Antibody Fv design against antibiotic biosynthesis monooxygenase from an Anaerolineales bacterium

Target sequence: MYGTIAKVTAQPDKIEALRALAARLELAPGQIARYVYRMDANPQEYMLVAVFENRAAYQANATSPAQHKRFMELRSLLTADPEWHDGDIVDSQVQ

Starting Fv, numbered sequentially along each chain: VH: EVQLVESGGSVVQPGRALRLSCAASGITLSEYNMYWVRQAPGKGLEWLGVILTIASKTYYADSVKGRFTISRDNSKNTLYLQMNSLRIEDTAVYYCAKDLGKNDPHSREMAVWGQGTTVTVSS VL: QSVLTQPRSVSGSPGQSVTISCTGTSSDDIWADFVSWYQQHPGKAPKFMIYDAIKRPSGVPDRFSGSKSGNTASLIISGLQAEDEADYYCSSLDDDGAVVFGGGTQLTVL

This is the structural model for those sequences.
Amino acid sequence: MYGTIAKVTAQPDKIEALRALAARLELAPGQIARYVYRMDANPQEYMLVAVFENRAAYQANATSPAQHKRFMELRSLLTADPEWHDGDIVDSQVQ
Amino acid sequence: EVQLVESGGSVVQPGRALRLSCAASGITLSEYNMYWVRQAPGKGLEWLGVILTIASKTYYADSVKGRFTISRDNSKNTLYLQMNSLRIEDTAVYYCAKDLGKNDPHSREMAVWGQGTTVTVSS
Amino acid sequence: QSVLTQPRSVSGSPGQSVTISCTGTSSDDIWADFVSWYQQHPGKAPKFMIYDAIKRPSGVPDRFSGSKSGNTASLIISGLQAEDEADYYCSSLDDDGAVVFGGGTQLTVL
């Protein structure tokens, strides 16, 4: 499995729009899961976690025109570009 | 300190091919989206294309699609523009540029530019 | 959005403010959030001045500012100085993830 952890900071007046955007987004082809954390230390700061079957599925989505358009919607709600932290998922357990 | 230095510009006849190089220093070139932009004499800036950090995915302007190819050699920290079937209207100064964002496939801000290299297509 | 329209030229006197517009043709205005501005002096490479419509890179004087309203972005230059005489280009995103430049605006400081 492969994915990213992205730090994003919402504009103060866009928090509800950010949550609405997240709620309506479907999983991409090859995406297994998505988690959206609101960080305790800063309620405008979120961690977006995307889990994909493999690196190839992640890269195919990340370079697609459809994902670029979804990114533009997301970025319009933020104070700055996301901080992307891509990597292999080396251990996972789910009940 | 980031520096981009273009080279390979020359005078060529229509229909010929030419390869431009862009040597990067102060960065690892593969961590940034990289651009080619040109400017014909007395004209505005024309965006030509980008090579992304992820999967070396490329996008081209319609004016050069099918004739120009962007590539990079990570071992030489160098970006290339292969130009085939050159036309008189390809006469321009050619710039390479580095994106603002590190490892961000969606970033499209040309933050650092080279000095340019001149291509003249004439008979 | 494949066309960005700028005025061909603008002028102002030292100490005045000028505004350079960049107008797209898209039915939505989200593209205006991604406008960048570039300054180019004769014989020189372009310089990165504004991104995300309103943000200044490090080292750009604060008399350069950006704004957006609807499908129009603007570069605002206050306190004009002689060295501001240059060509200015806007850029933004195409639907396919490519970039497009405006036609450029020549600023003259009289």

All structures and binding effects described here came from computational prediction, not from laboratory measurement.

The first mutant, VL F34M, replaced a CDR-L1 ring that rested against the target's M72 and R75. It ranked worse than the parent sequence, which was kept. The mutant could not be placed on the target reliably, so its contacts were unknown, but flexible methionine may have been a poor substitute for a flat, rigid ring.

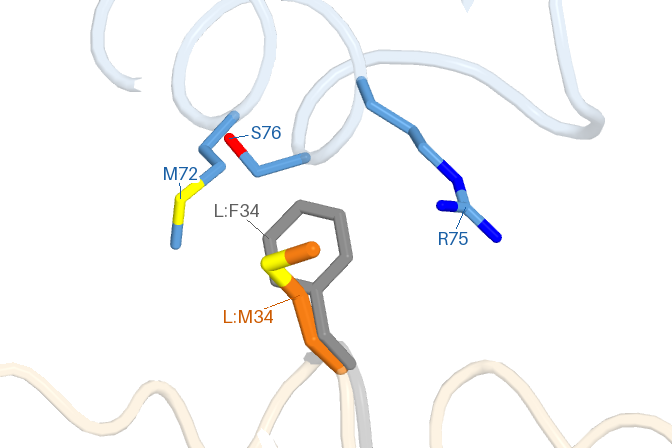
VL F34M laid onto the parent's pose beside target M72, R75 and S76, with the old side chain gray, the new one orange and target residues blue. In every panel, a dashed line is a polar contact in that particular model; only those that persist from model to model count as bonds in the text.

VH A55G and VL G97R were made together, at positions that grazed the target's Q59 and H68, respectively. The pair ranked about level with the parent and was dropped. VH G55 still grazed Q59, while VL R97 lay against target T63 and H68 and hydrogen-bonded to H68 and the S64 backbone. These added contacts brought no net predicted benefit, though neither replacement was tested alone.

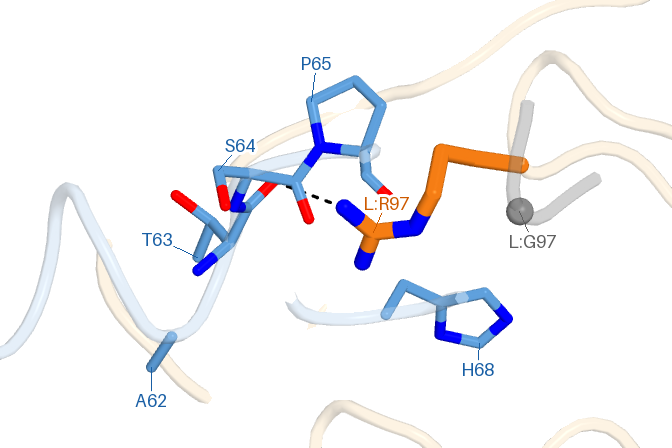
VL G97R with target A62, T63, S64, P65 and H68.

VL I30H changed a CDR-L1 side chain that leaned on the target's helical residues M72, E73 and S76. Predicted binding was essentially unchanged, and isoleucine stayed. Histidine kept only the E73 contact, and VL K55 lost its hydrogen bond to the target's T79 backbone, suggesting some latitude in how this patch was covered.

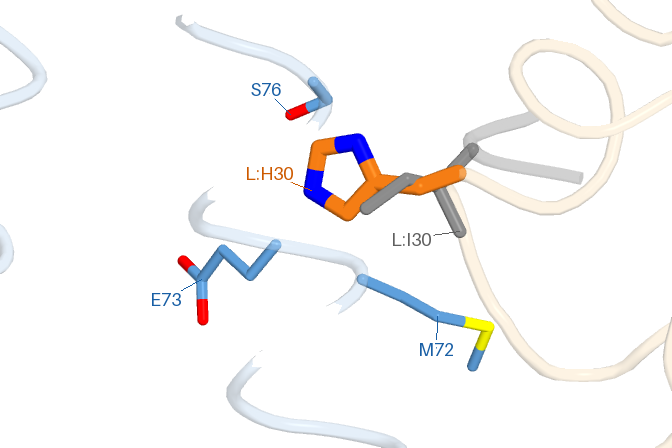
VL I30H with target M72, E73 and S76.

VH E109R reversed a charge in CDR-H3, where the glutamate formed a salt bridge with the target's R75 but lay near its acidic D81. The mutant scored above the parent sequence and took its place. Arginine made the opposite trade, pairing with D81 while sitting near R75. Since VL D52 already paired with R75 and was also close to D81, a positive charge probably balanced this cluster better.

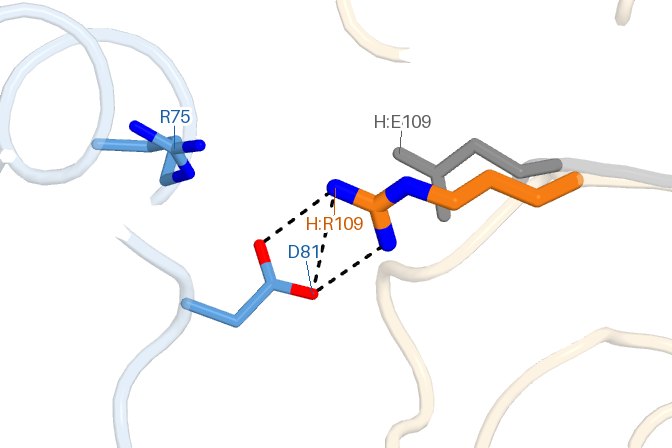
VH E109R with target R75 and D81.

Next, VH G101S and VH D104N were combined in CDR-H3. The glycine had no consistent target contact, and the aspartate sat near the like charge of target D81. The result was a predicted gain, and both replacements were carried forward. Each new side chain hydrogen-bonded to D81. Removing a repulsion and adding neutral donors plausibly suited that carboxylate, but the credit could not be divided between the two.

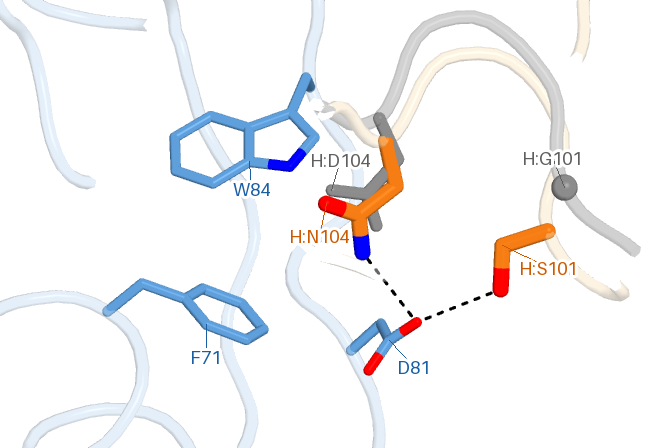
VH G101S and D104N with target F71, D81 and W84.

VH N104V then replaced the asparagine bonded to the target's D81. It scored about the same, and the parent kept asparagine. Valine only brushed D81, so this hydrogen bond appeared dispensable. Being uncharged may have mattered more here than being a donor.

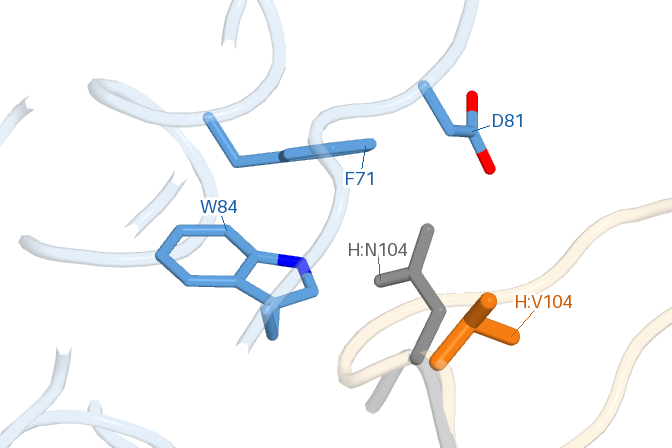
VH N104V with target F71, D81 and W84.

VL F34V returned to the ring lying against target M72 and R75. This mutant was inferior by the score and was discarded. Valine made only faint contact with either residue, probably because its short, branched side chain could not cover the same surface.

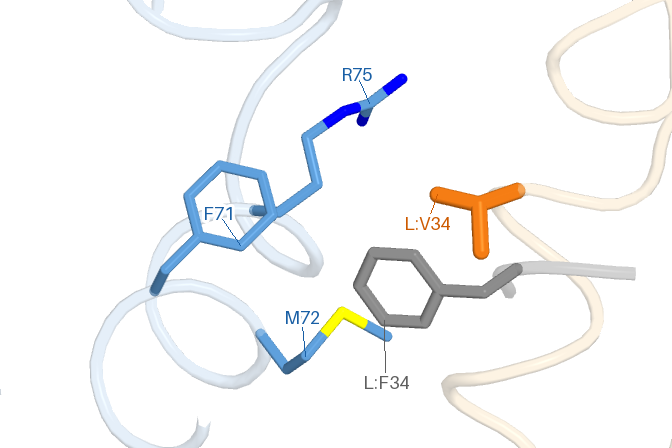
VL F34V with target F71, M72 and R75.

VH R109E restored the original glutamate in place of the arginine that paired with target D81 and lay near R75. It gave a large predicted loss, so arginine remained. Glutamate lay against R75 and formed a salt bridge with it, but again faced D81. VH N104 gained contact with target F71, whereas VH L52 and I54 lost contact with target T63, and VH H106 lost its hydrogen bond to target H68. The unfavorable charge near D81 seemed to unsettle the wider interface.

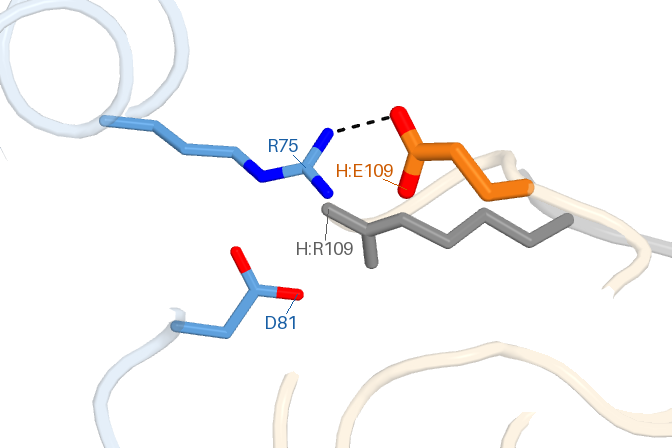
VH R109E with target R75 and D81.

VH R109Y exchanged the same D81-pairing arginine for a neutral aromatic residue. It scored below the parent and was not kept. Tyrosine found no lasting target contact. Taken with the glutamate result, this suggested that the salt bridge itself contributed, beyond simply avoiding an acid.

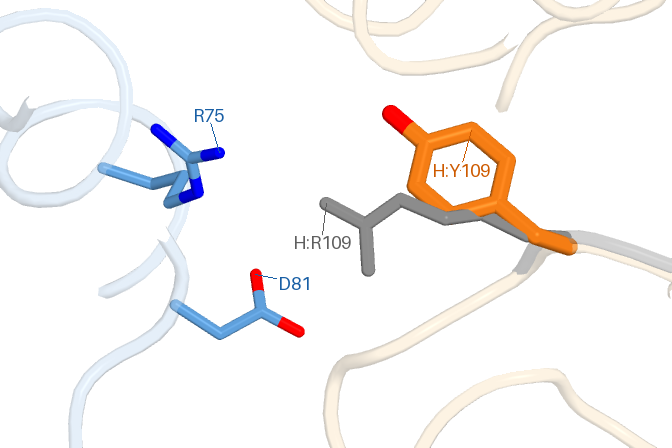
VH R109Y with target R75 and D81.

VL I30G removed a side chain that, in the current parent, touched only the target's M72. The replacement was predicted to diminish binding and was set aside. Glycine had no stable contact with the target. Because histidine had been tolerated, the position probably needed some bulk, although extra loop flexibility could also have played a part.

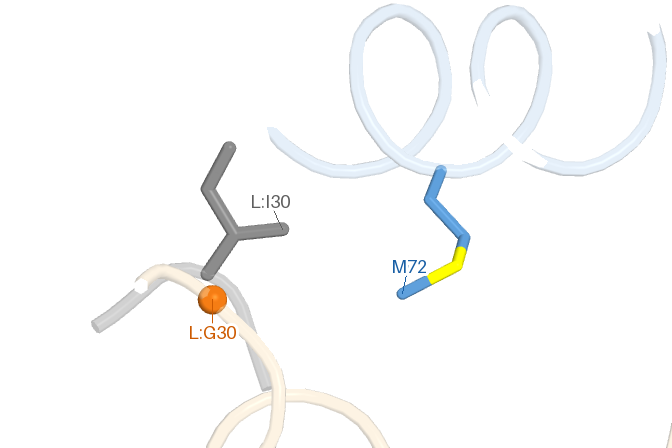
VL I30G with target M72.

In CDR-L3, VL D95P replaced an aspartate that lightly touched the target's P65, H68 and K69. The ranking hardly moved, and the parent stood. Proline settled against K69, and VL I30 regained contact with target E73 and S76. The extra packing gave no apparent advantage, and the acid did not seem essential.

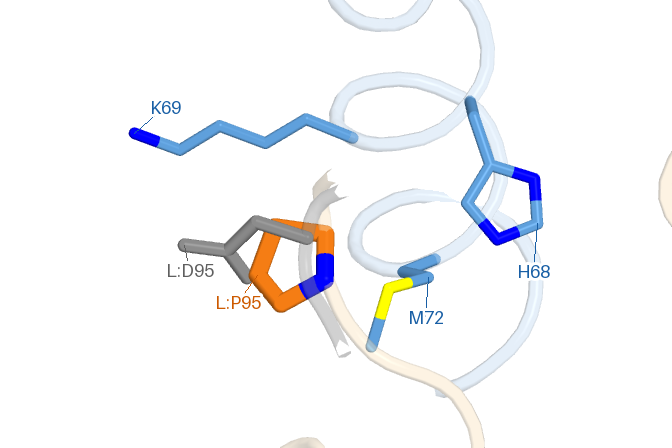
VL D95P with target H68, K69 and M72.

VH Y59L altered a CDR-H2 tyrosine that hydrogen-bonded to the backbone of target T63. The mutant was on a par with the parent and was not adopted. Leucine made no persistent target contact, implying that the tyrosine's bond added little, perhaps because water could satisfy the same backbone group.

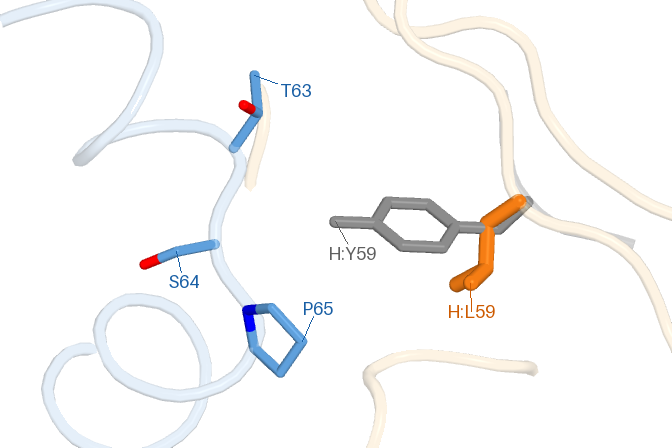
VH Y59L with target T63, S64 and P65.

VL L93E put an acid in CDR-L3 where leucine had rested on the target's M72. It was predicted to boost binding and became the parent sequence. Glutamate preserved the M72 contact and added a hydrogen bond to target H68, which VH R108 now also touched. Its methylene groups likely supplied the packing while its carboxylate reached the histidine.

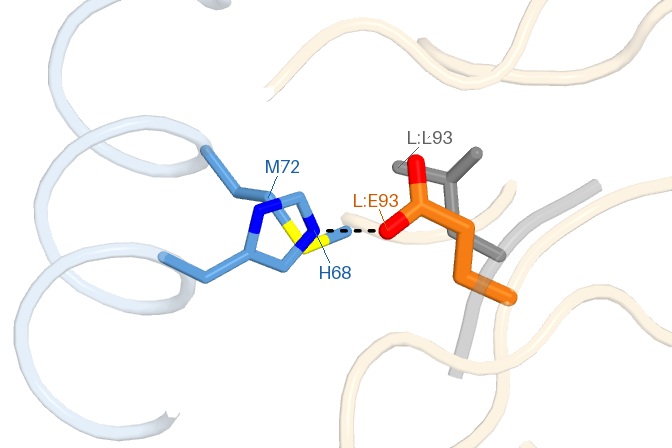
VL L93E with target H68 and M72.

VH E31D shortened a CDR-H1 acid that had no regular contact with the target. Predicted binding stayed much the same, and glutamate was retained. Aspartate did not engage the target either, as might be expected of a conservative replacement outside the interface.

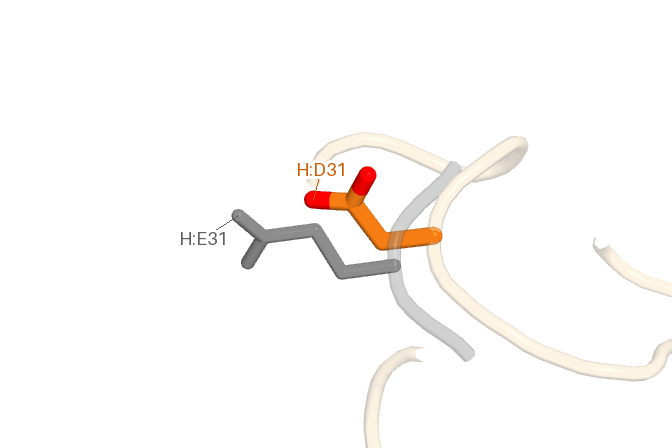
VH E31D, with no target residue near enough to be drawn.

VL F34Y added a hydroxyl to the ring that contacted target M72 and R75. It ranked worse, leaving phenylalanine in place. Tyrosine kept both contacts and added hydrogen bonds to the target backbone at M72 and S76, so the contacts did not explain the loss. The cost of taking the hydroxyl out of water was one possibility.

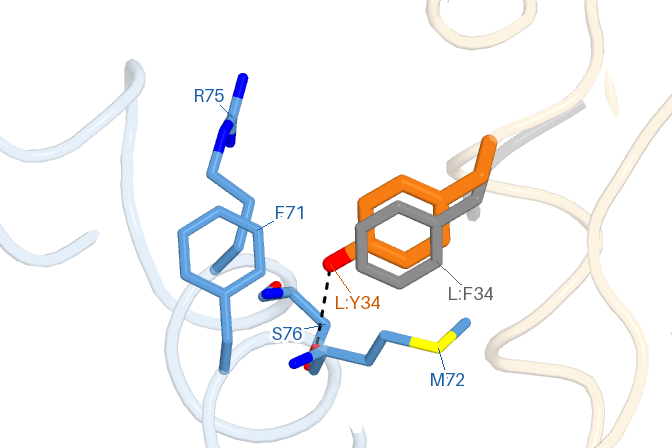
VL F34Y with target F71, M72, R75 and S76.

The best design overall carried VH G101S, D104N and E109R together with VL L93E. It ranked far better than the starting Fv, and its interface was predicted with moderate confidence.

Final sequence: VH: EVQLVESGGSVVQPGRALRLSCAASGITLSEYNMYWVRQAPGKGLEWLGVILTIASKTYYADSVKGRFTISRDNSKNTLYLQMNSLRIEDTAVYYCAKDLSKNNPHSRRMAVWGQGTTVTVSS VL: QSVLTQPRSVSGSPGQSVTISCTGTSSDDIWADFVSWYQQHPGKAPKFMIYDAIKRPSGVPDRFSGSKSGNTASLIISGLQAEDEADYYCSSEDDDGAVVFGGGTQLTVL

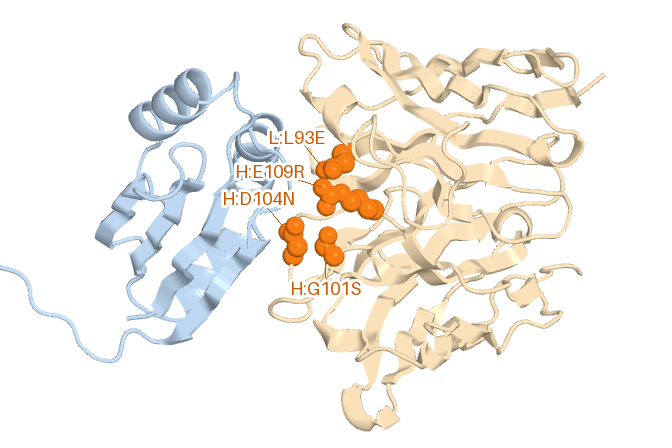
The whole final complex, with the target pale blue, the Fv pale orange and side chains that differ from the start as orange spheres.

Overall, the predictions favored surrounding the target's D81 with a positive charge at VH 109 and uncharged residues at VH 101 and 104, where serine and asparagine served as donors and valine was tolerated at 104. Along the target's helix, they favored phenylalanine at VL 34 against M72 and R75, a side chain of some bulk at VL 30, and glutamate at VL 93 spanning H68 and M72. VH H106 against target Q67, H68 and F71, VH L52, I54 and K57 against target T63, and VL D52 paired with target R75 also formed part of the modelled interface, but were never varied.

The predictions argued against an acid or tyrosine at VH 109, glycine at VL 30, and methionine, valine or tyrosine at VL 34. The replacements tried at VH 31, VH 59 and VL 95 made little difference, and additional contacts alone were no reliable sign of better predicted binding.